# Shaping a minibinder against a single-stranded DNA-binding protein

Our starting design was a 78-residue minibinder, seated across the strands of a single-stranded DNA-binding protein from Ligilactobacillus.

Target: MNQFAGIGRLTKDVQIRQTSSGKSVGSFTLAINGYNDHTDFIRCQIWDKRADNLAKFTHKGSQIGVTGRINTGSYQDRDGKTVYTTDVVVGQFDLLDPKQDKPDPYNQQNVDDGGVNGPQTDDGQQIDIQDDDLPF

Starting binder: DYLFEELKELFAEFGVEVLEVVAEPEGSYVIYTVYYYDLKTGKILPIEIEVDEDVNDEDEIIARFYNLILRYIEASNQ

Structure prediction before any mutation:
Amino acid sequence: MNQFAGIGRLTKDVQIRQTSSGKSVGSFTLAINGYNDHTDFIRCQIWDKRADNLAKFTHKGSQIGVTGRINTGSYQDRDGKTVYTTDVVVGQFDLLDPKQDKPDPYNQQNVDDGGVNGPQTDDGQQIDIQDDDLPF
Amino acid sequence: DYLFEELKELFAEFGVEVLEVVAEPEGSYVIYTVYYYDLKTGKILPIEIEVDEDVNDEDEIIARFYNLILRYIEASNQ
């Protein structure tokens, strides 16, 4: 059995590219808070429609849940040193930030709104995840 | 070959030239290795992944190599 499951926040916007066949590949790093203020940084890759959707609905600091597989690899750096990698290939993700659930503000604001949710950008509450709170 | 040609195009955008893609069975895995020439350093370097033998999706393999070339480029501080 090879399964990863984790909840964390994006350290940067998803880096996305399209192949010549038009399929999207995405790369991102998930910051997962552990015990005693320890944070683990898990490099993730995501493919095709899921990559497009993740990039569309998330930004730096977005909280998501991820399930997928752990994969290993290696590359050599420019000094010829082998760098071994352990990464997650995303199978599914869940958007966990309340403001990114839907573009229907009328429904969302009836529920969790304590009044003005601020200066609202899509990430107005995003700021409970400050750059200071993310290791990036 | 679809895998080779896609990786060649993808890697070229980072200033590296894919020379060869090798797939070698290793028990229940296939080891894929991409050998590429880094135009900035003049070196031939490998990137390697292990793929379960029942994975037939070359696009998934491409995505994994994309992630690793990004790691290489970021570590190289370009």
């Amino acid at each position: 059995m090879n399964q990863f499951a984790g909840i964390g926040r994006l350290t940067k916007d998803v880096q996305i590219r399209q192949t010549s066949s038009g399929k999207s590949v995405g790369s991102f790093t998930l910051a997962i808070n552990g015990y005693n203020d320890h944070t683990d940084f898990i490099r993730c890759q995501i493919w095709d429609k899921r990559a497009d959707n993740l990039a569309k609905f998330t930004h730096k600091g977005s909280q998501i849940g991820v399930t997928g597989r752990i994969n290993t690899g290696s590359y050599q750096d420019r000094d010829g040193k082998t760098v071994y990698t352990t990464d997650v290939v995303v199978g599914q993700f869940d958007l966990l930030d309340p403001k990114q659930d839907k573009p229907d503000p009328y429904n969302q604001q009836n529920v969790d709104d304590g009044g003005v949710n601020g200066p609202q950008t899509d990430d107005g509450q995003q700021i409970d995840i400050q750059d200071d709170d993310l290791p990036f | 070959d679809y895998l080779f040609e896609e990786l060649k195009e993808l890697f070229a955008e980072f200033g590296v030239e894919v020379l060869e893609v090798v797939a070698e069975p290793e028990g229940s895995y296939v080891i894929y290795t991409v050998y590429y020439y880094d135009l900035k350093t003049g070196k031939i370097l490998p990137i390697e992944i292990e793929v379960d033998e029942d994975v037939n999706d070359e696009d998934e393999i491409i995505a994994r190599f994309y992630n690793l070339i990004l790691r290489y480029i970021e570590a190289s501080n370009q």

The binder's second helix lay along the target's sheet, its third strand paired with target S74 and Q76, and its first helix reached target R17, S20 and S21. All structures and binding effects here came from prediction, so they are presumably reasonable guesses, not measurements. Each variant was built on, and compared with, the best design so far, which we call the template.

## Y66W

We began in the second helix with Y66W, which was predicted to diminish binding. The tyrosine had rested on target R17 and V25, and tryptophan also covered Q15, I16, G26 and S27. But binder E6 and N67 each lost a hydrogen bond, so the larger ring may have unsettled the fit.

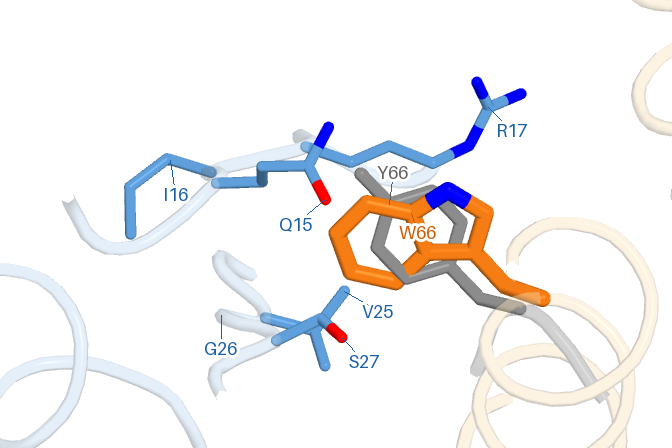
Y66W beside target Q15 to R17 and V25 to S27, with the old side chain gray, the new one orange and the target's residues blue. Each close-up shows one of several predicted models, with close polar atoms joined by dashes; the text counts only contacts that most of the models share.

## E60D

With E60D, in the same helix, predicted binding was weaker. Glutamate had formed a salt bridge with target R69. Aspartate kept the charge but held no lasting contact, probably because it was one carbon shorter.

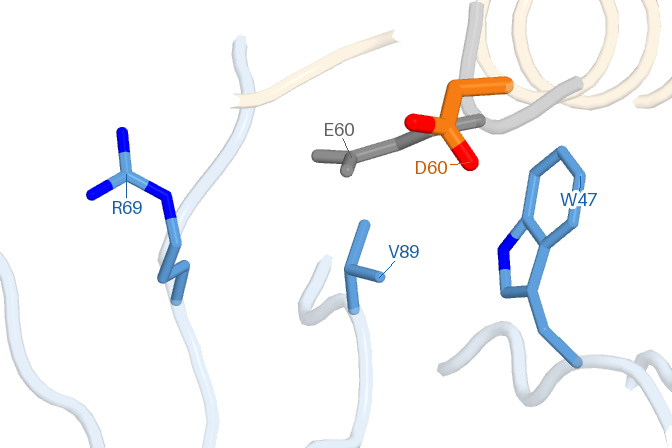
E60D with target W47, R69 and V89.

## L10I

In the first helix, L10I was predicted to boost binding. Leucine had made no consistent contact, whereas isoleucine lay against target R17, and binder Y2 gained a hydrogen bond to target T19. Branching nearer the backbone may have suited the arginine's hydrocarbon stem. This variant became the template.

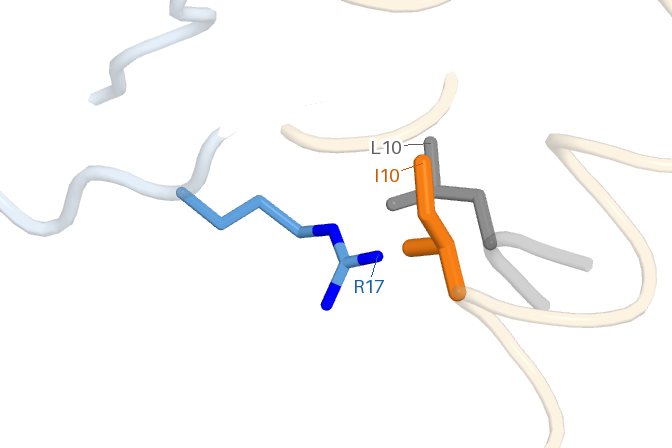
L10I next to target R17.

## E48K

Reversing a charge on the third strand with E48K gave weaker predicted binding. Both residues made the same backbone hydrogen bond with target S74. Binder Y66 slipped off target Q15, but the contacts offered no clear explanation.

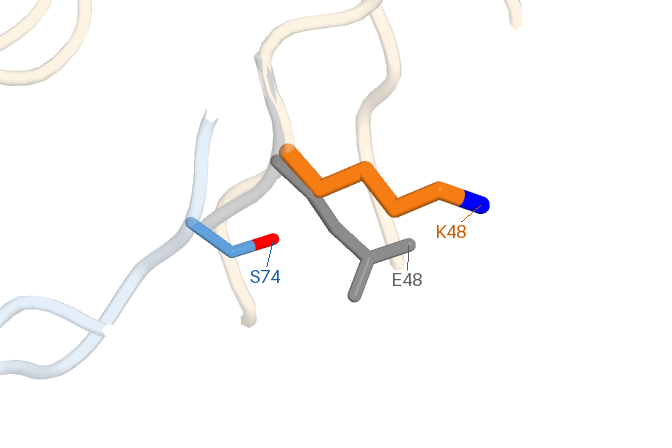
E48K opposite target S74.

## L68M

Back in the second helix, L68M made predicted binding stronger. Leucine had touched only target T85, while methionine also reached G73, S74 and Y75. Its long, flexible chain seems to have filled the space beside the glycine. Binder D57 also gained a hydrogen bond to target W47, and we carried M68 forward.

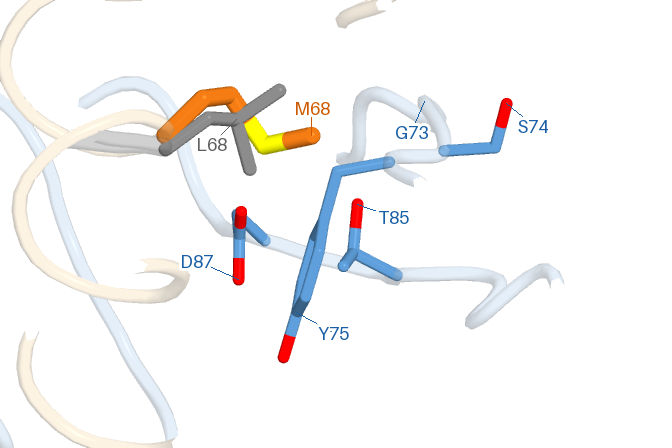
L68M among target G73, S74, Y75, T85 and D87.

## Y66W on the M68 template

Here Y66W was again predicted to diminish binding. Tyrosine by now covered target Q15, R17, V25 and G26. Tryptophan added I16 and S27, but binder D57 lost its bond to target W47. In both settings, a wider footprint came with losses elsewhere.

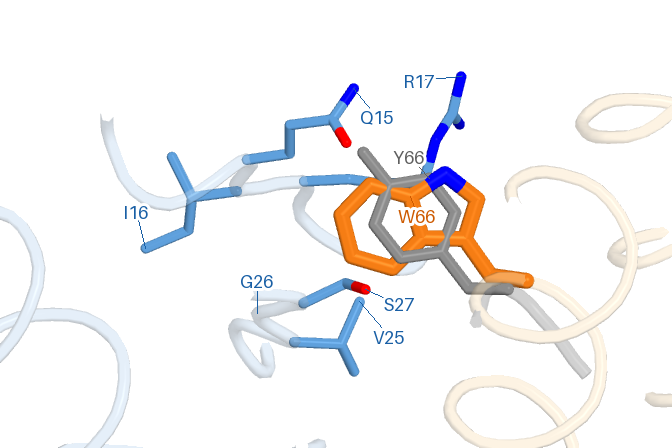
Y66W against target Q15 to R17 and V25 to S27.

## I49A

Trimming the third strand with I49A left predicted binding weaker. Both side chains only grazed target T72 and G73, so direct contact explained little. The isoleucine may have supported the binder's own fold.

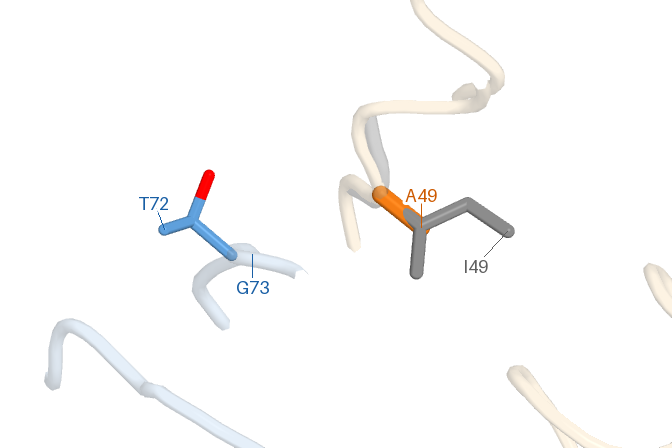
I49A near target T72 and G73.

## K40E, R71L and E74K

Together, K40E, R71L and E74K were predicted to diminish binding sharply. The binder's loop residue 40 lost touch with target R78. In the second helix, L71 still met target R43 but gave up arginine's salt bridge to D87 and its packing against Y75 and T85. Binder K74 lost glutamate's bridges to target K12 and R43. Broken charge pairs were a plausible cause, though no single substitution could be blamed.

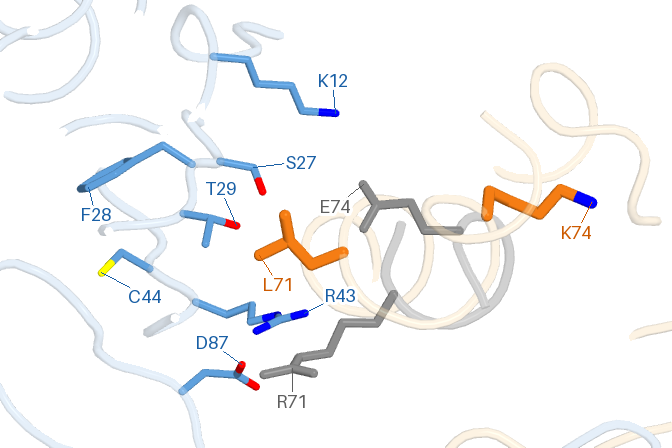
R71L and E74K with target residues including K12, R43 and D87.

## D57T

The loop substitution D57T made predicted binding much weaker. Aspartate had hydrogen-bonded to target W47, despite lying near the like-charged D48. Threonine held no contact, and binder Y66 and N67 lost some packing. The carboxylate may have helped position the helix that followed it.

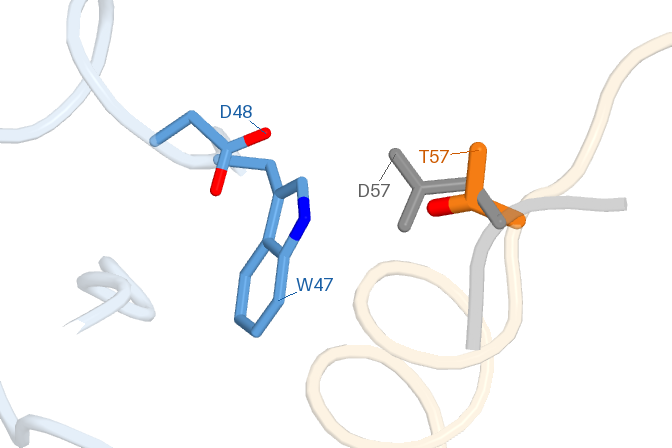
D57T beside target W47 and D48.

## E6V

A large drop in predicted binding came with E6V, in the first helix. Glutamate had lain against target T19 and S20, hydrogen-bonding to the serine's side chain and backbone. Valine, short and nonpolar, did none of this. Binder Y2 and I10 lost contacts too, suggesting that E6 anchored this helix.

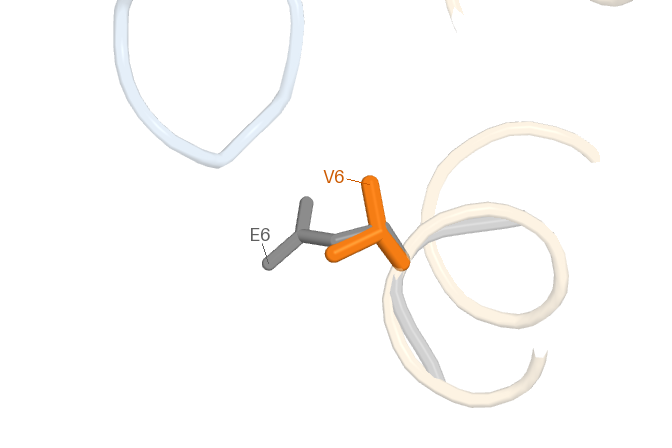
E6V, with the old binder laid onto the new pose and no target residue close enough to draw.

## E60M

E60M was predicted to diminish binding. Methionine preserved the contact that glutamate now made with target W47, but not the salt bridge to R69, and binder D57 lost its hydrogen bond to that tryptophan. Length without charge apparently fell short.

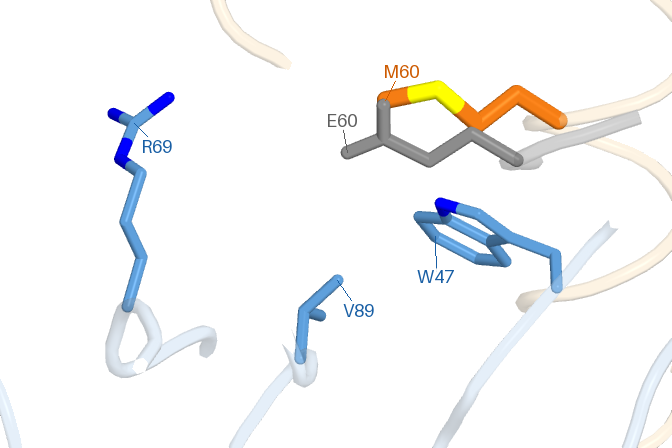
E60M with target W47, R69 and V89.

## Y2W, N67M and R71K

With Y2W, N67M and R71K combined, predicted binding was far weaker. In the first helix, W2 lost tyrosine's hydrogen bonds to target T19 and S21. In the second, M67 lay against target V25, S27 and Q45 but lacked asparagine's bonds to S27, R43 and D87. Binder K71 kept target Y75 and the bridge to D87 while losing R43 and T85. The missing hydrogen bonds probably mattered, but we could not divide up the cost.

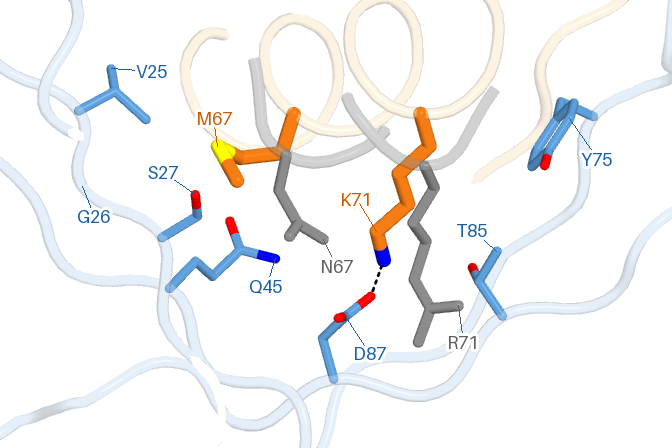
N67M and R71K with target V25 to S27, Q45, Y75, T85 and D87.

## P46R

On the third strand, P46R was predicted to boost binding. Proline had already packed and paired backbones with target Q76. Arginine added hydrogen bonds to that residue, and binder L45 settled against it too. Proline lacks a backbone NH, so restoring one may have mattered as much as the new side chain. R46 entered the template.

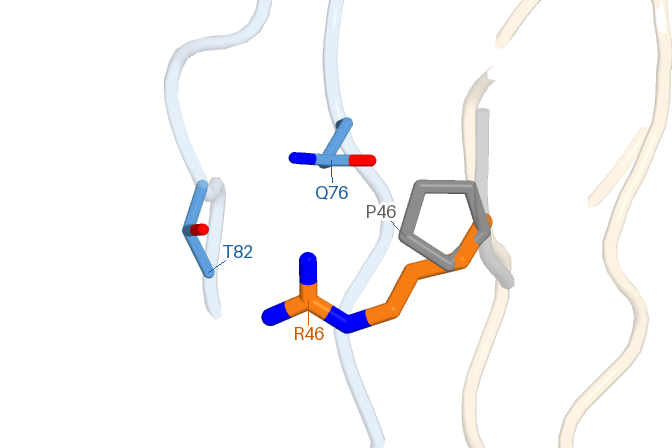
P46R with target Q76 and T82.

## E48K on the R46 template

This time E48K left predicted binding essentially unchanged, and we kept the template. The backbone bond to target S74 persisted, as it needed no particular side chain. The contacts did not reveal why the earlier penalty had gone.

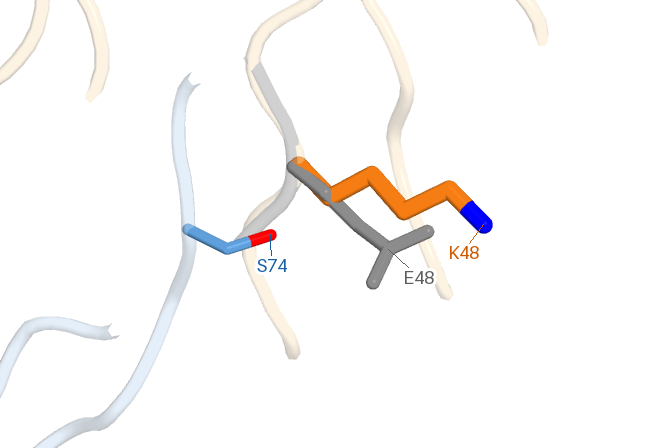
E48K across from target S74.

## E50N

Further along the strand, E50N made little difference to predicted binding and was not adopted. Asparagine reproduced glutamate's hydrogen bonds with target T72, including the backbone pairing, so the charge seemed dispensable.

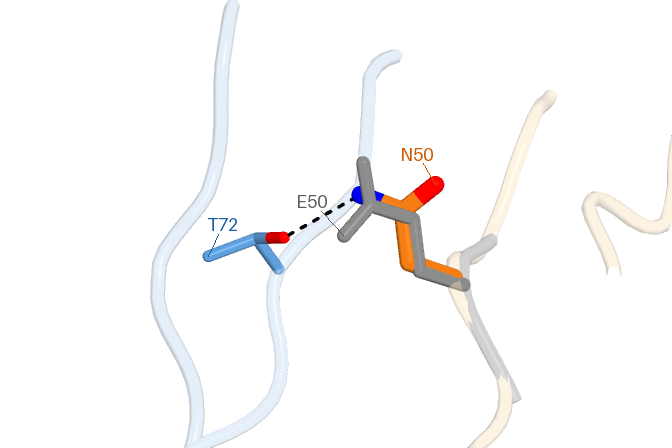
E50N beside target T72.

## Y2H, R46N and M68L

The combination of Y2H, R46N and M68L was predicted to diminish binding greatly. Binder H2 lost tyrosine's bond to target S21 and merely brushed S20. Binder L68 retreated from target G73, S74 and Y75, keeping only T85, while N46 retained arginine's kinds of contact with target Q76. Since L68M had helped alone, its reversal probably contributed.

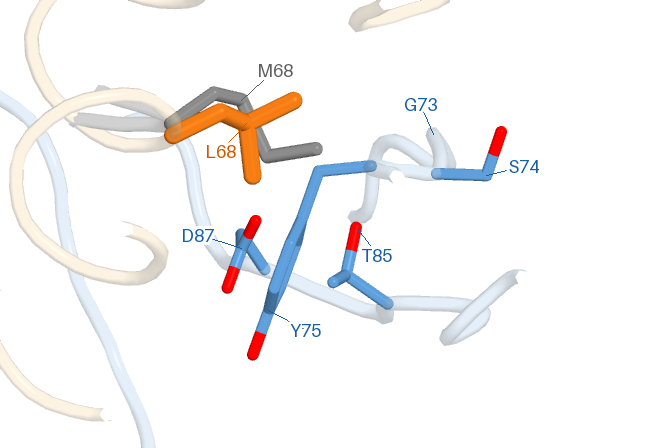
M68L among target G73, S74, Y75, T85 and D87.

## E60V

Predicted binding was weaker with E60V. Valine, like glutamate, touched target W47, but binder D57 lost its bond there. Glutamate had no steady bridge to target R69 in this template, so that pairing could not explain every loss at position 60. Its length and charge together may have steadied the region.

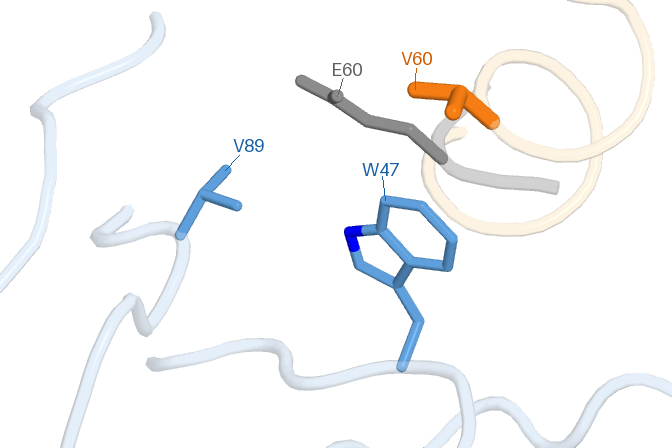
E60V near target W47 and V89.

## E48K, E50N and A75R

Combining E48K, E50N and A75R gave stronger predicted binding. The two strand residues kept their bonds with target S74 and T72. Near the end of the second helix, alanine had scarcely reached target Y75, whereas arginine lay against Y75, D77 and V83 and formed a salt bridge with D77. The other two substitutions had each been neutral on this template, making A75R the likeliest source, though it was never tried alone. All three were kept.

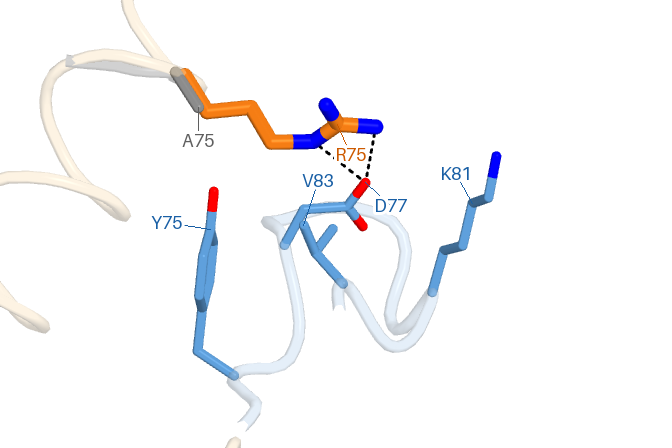
A75R with target Y75, D77, K81 and V83.

## I44T

With I44T, on the third strand, predicted binding stayed about level, and so the template stood. Both residues only skimmed target Q76, presumably too lightly for polarity to matter.

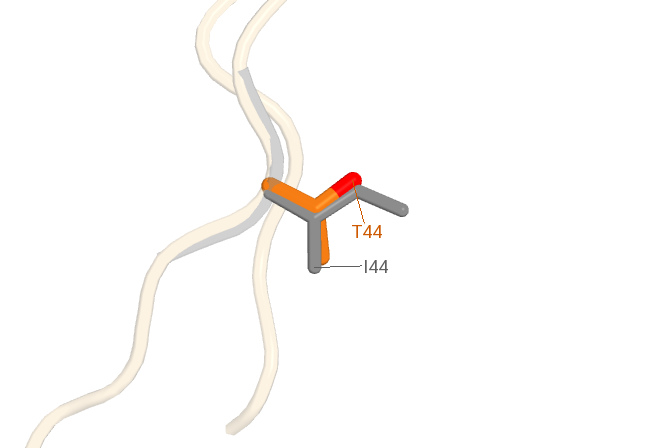
I44T, with no target residue near enough to draw.

## The resulting design

The best design carried L10I, P46R, E48K, E50N, L68M and A75R. Its interface was modelled with confidence, and its predicted binding was far stronger than at the start.

Final binder: DYLFEELKEIFAEFGVEVLEVVAEPEGSYVIYTVYYYDLKTGKILRIKINVDEDVNDEDEIIARFYNMILRYIERSNQ

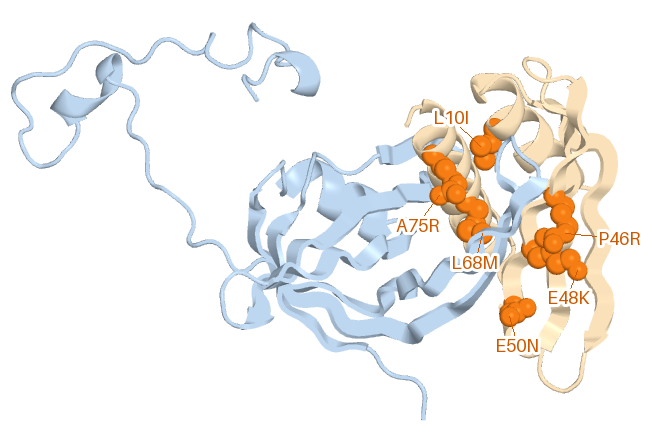
The whole final complex, with the target pale blue, the binder pale orange and the side chains that differ from the start as orange spheres.

## What this target wants

The predictions favored a helix fitted closely to the target's sheet, with tyrosine at binder position 66 over target R17 and V25, and flexible methionine at 68 reaching G73 to Y75. Around these they favored complementary polar groups, although the evidence came from combined substitutions: binder N67 and R71 at target R43 and D87, binder E74 at target K12 and R43, and binder R75 at target D77.

At the edges, they favored binder E6 on the target's S20 loop, probably aided by binder Y2, along with isoleucine at 10 against target R17 and binder D57 and E60 beside target W47. The third strand paired through its backbone, did better with arginine than proline at 46, and tolerated changes at 44, 50 and, depending on the template, 48.

The predictions argued against tryptophan at binder position 66, alanine at 49, and giving up the acidic side chains at 6, 57 or 60, where even aspartate could not stand in for E60. Extra contact tended to pay when the existing hydrogen bonds survived it.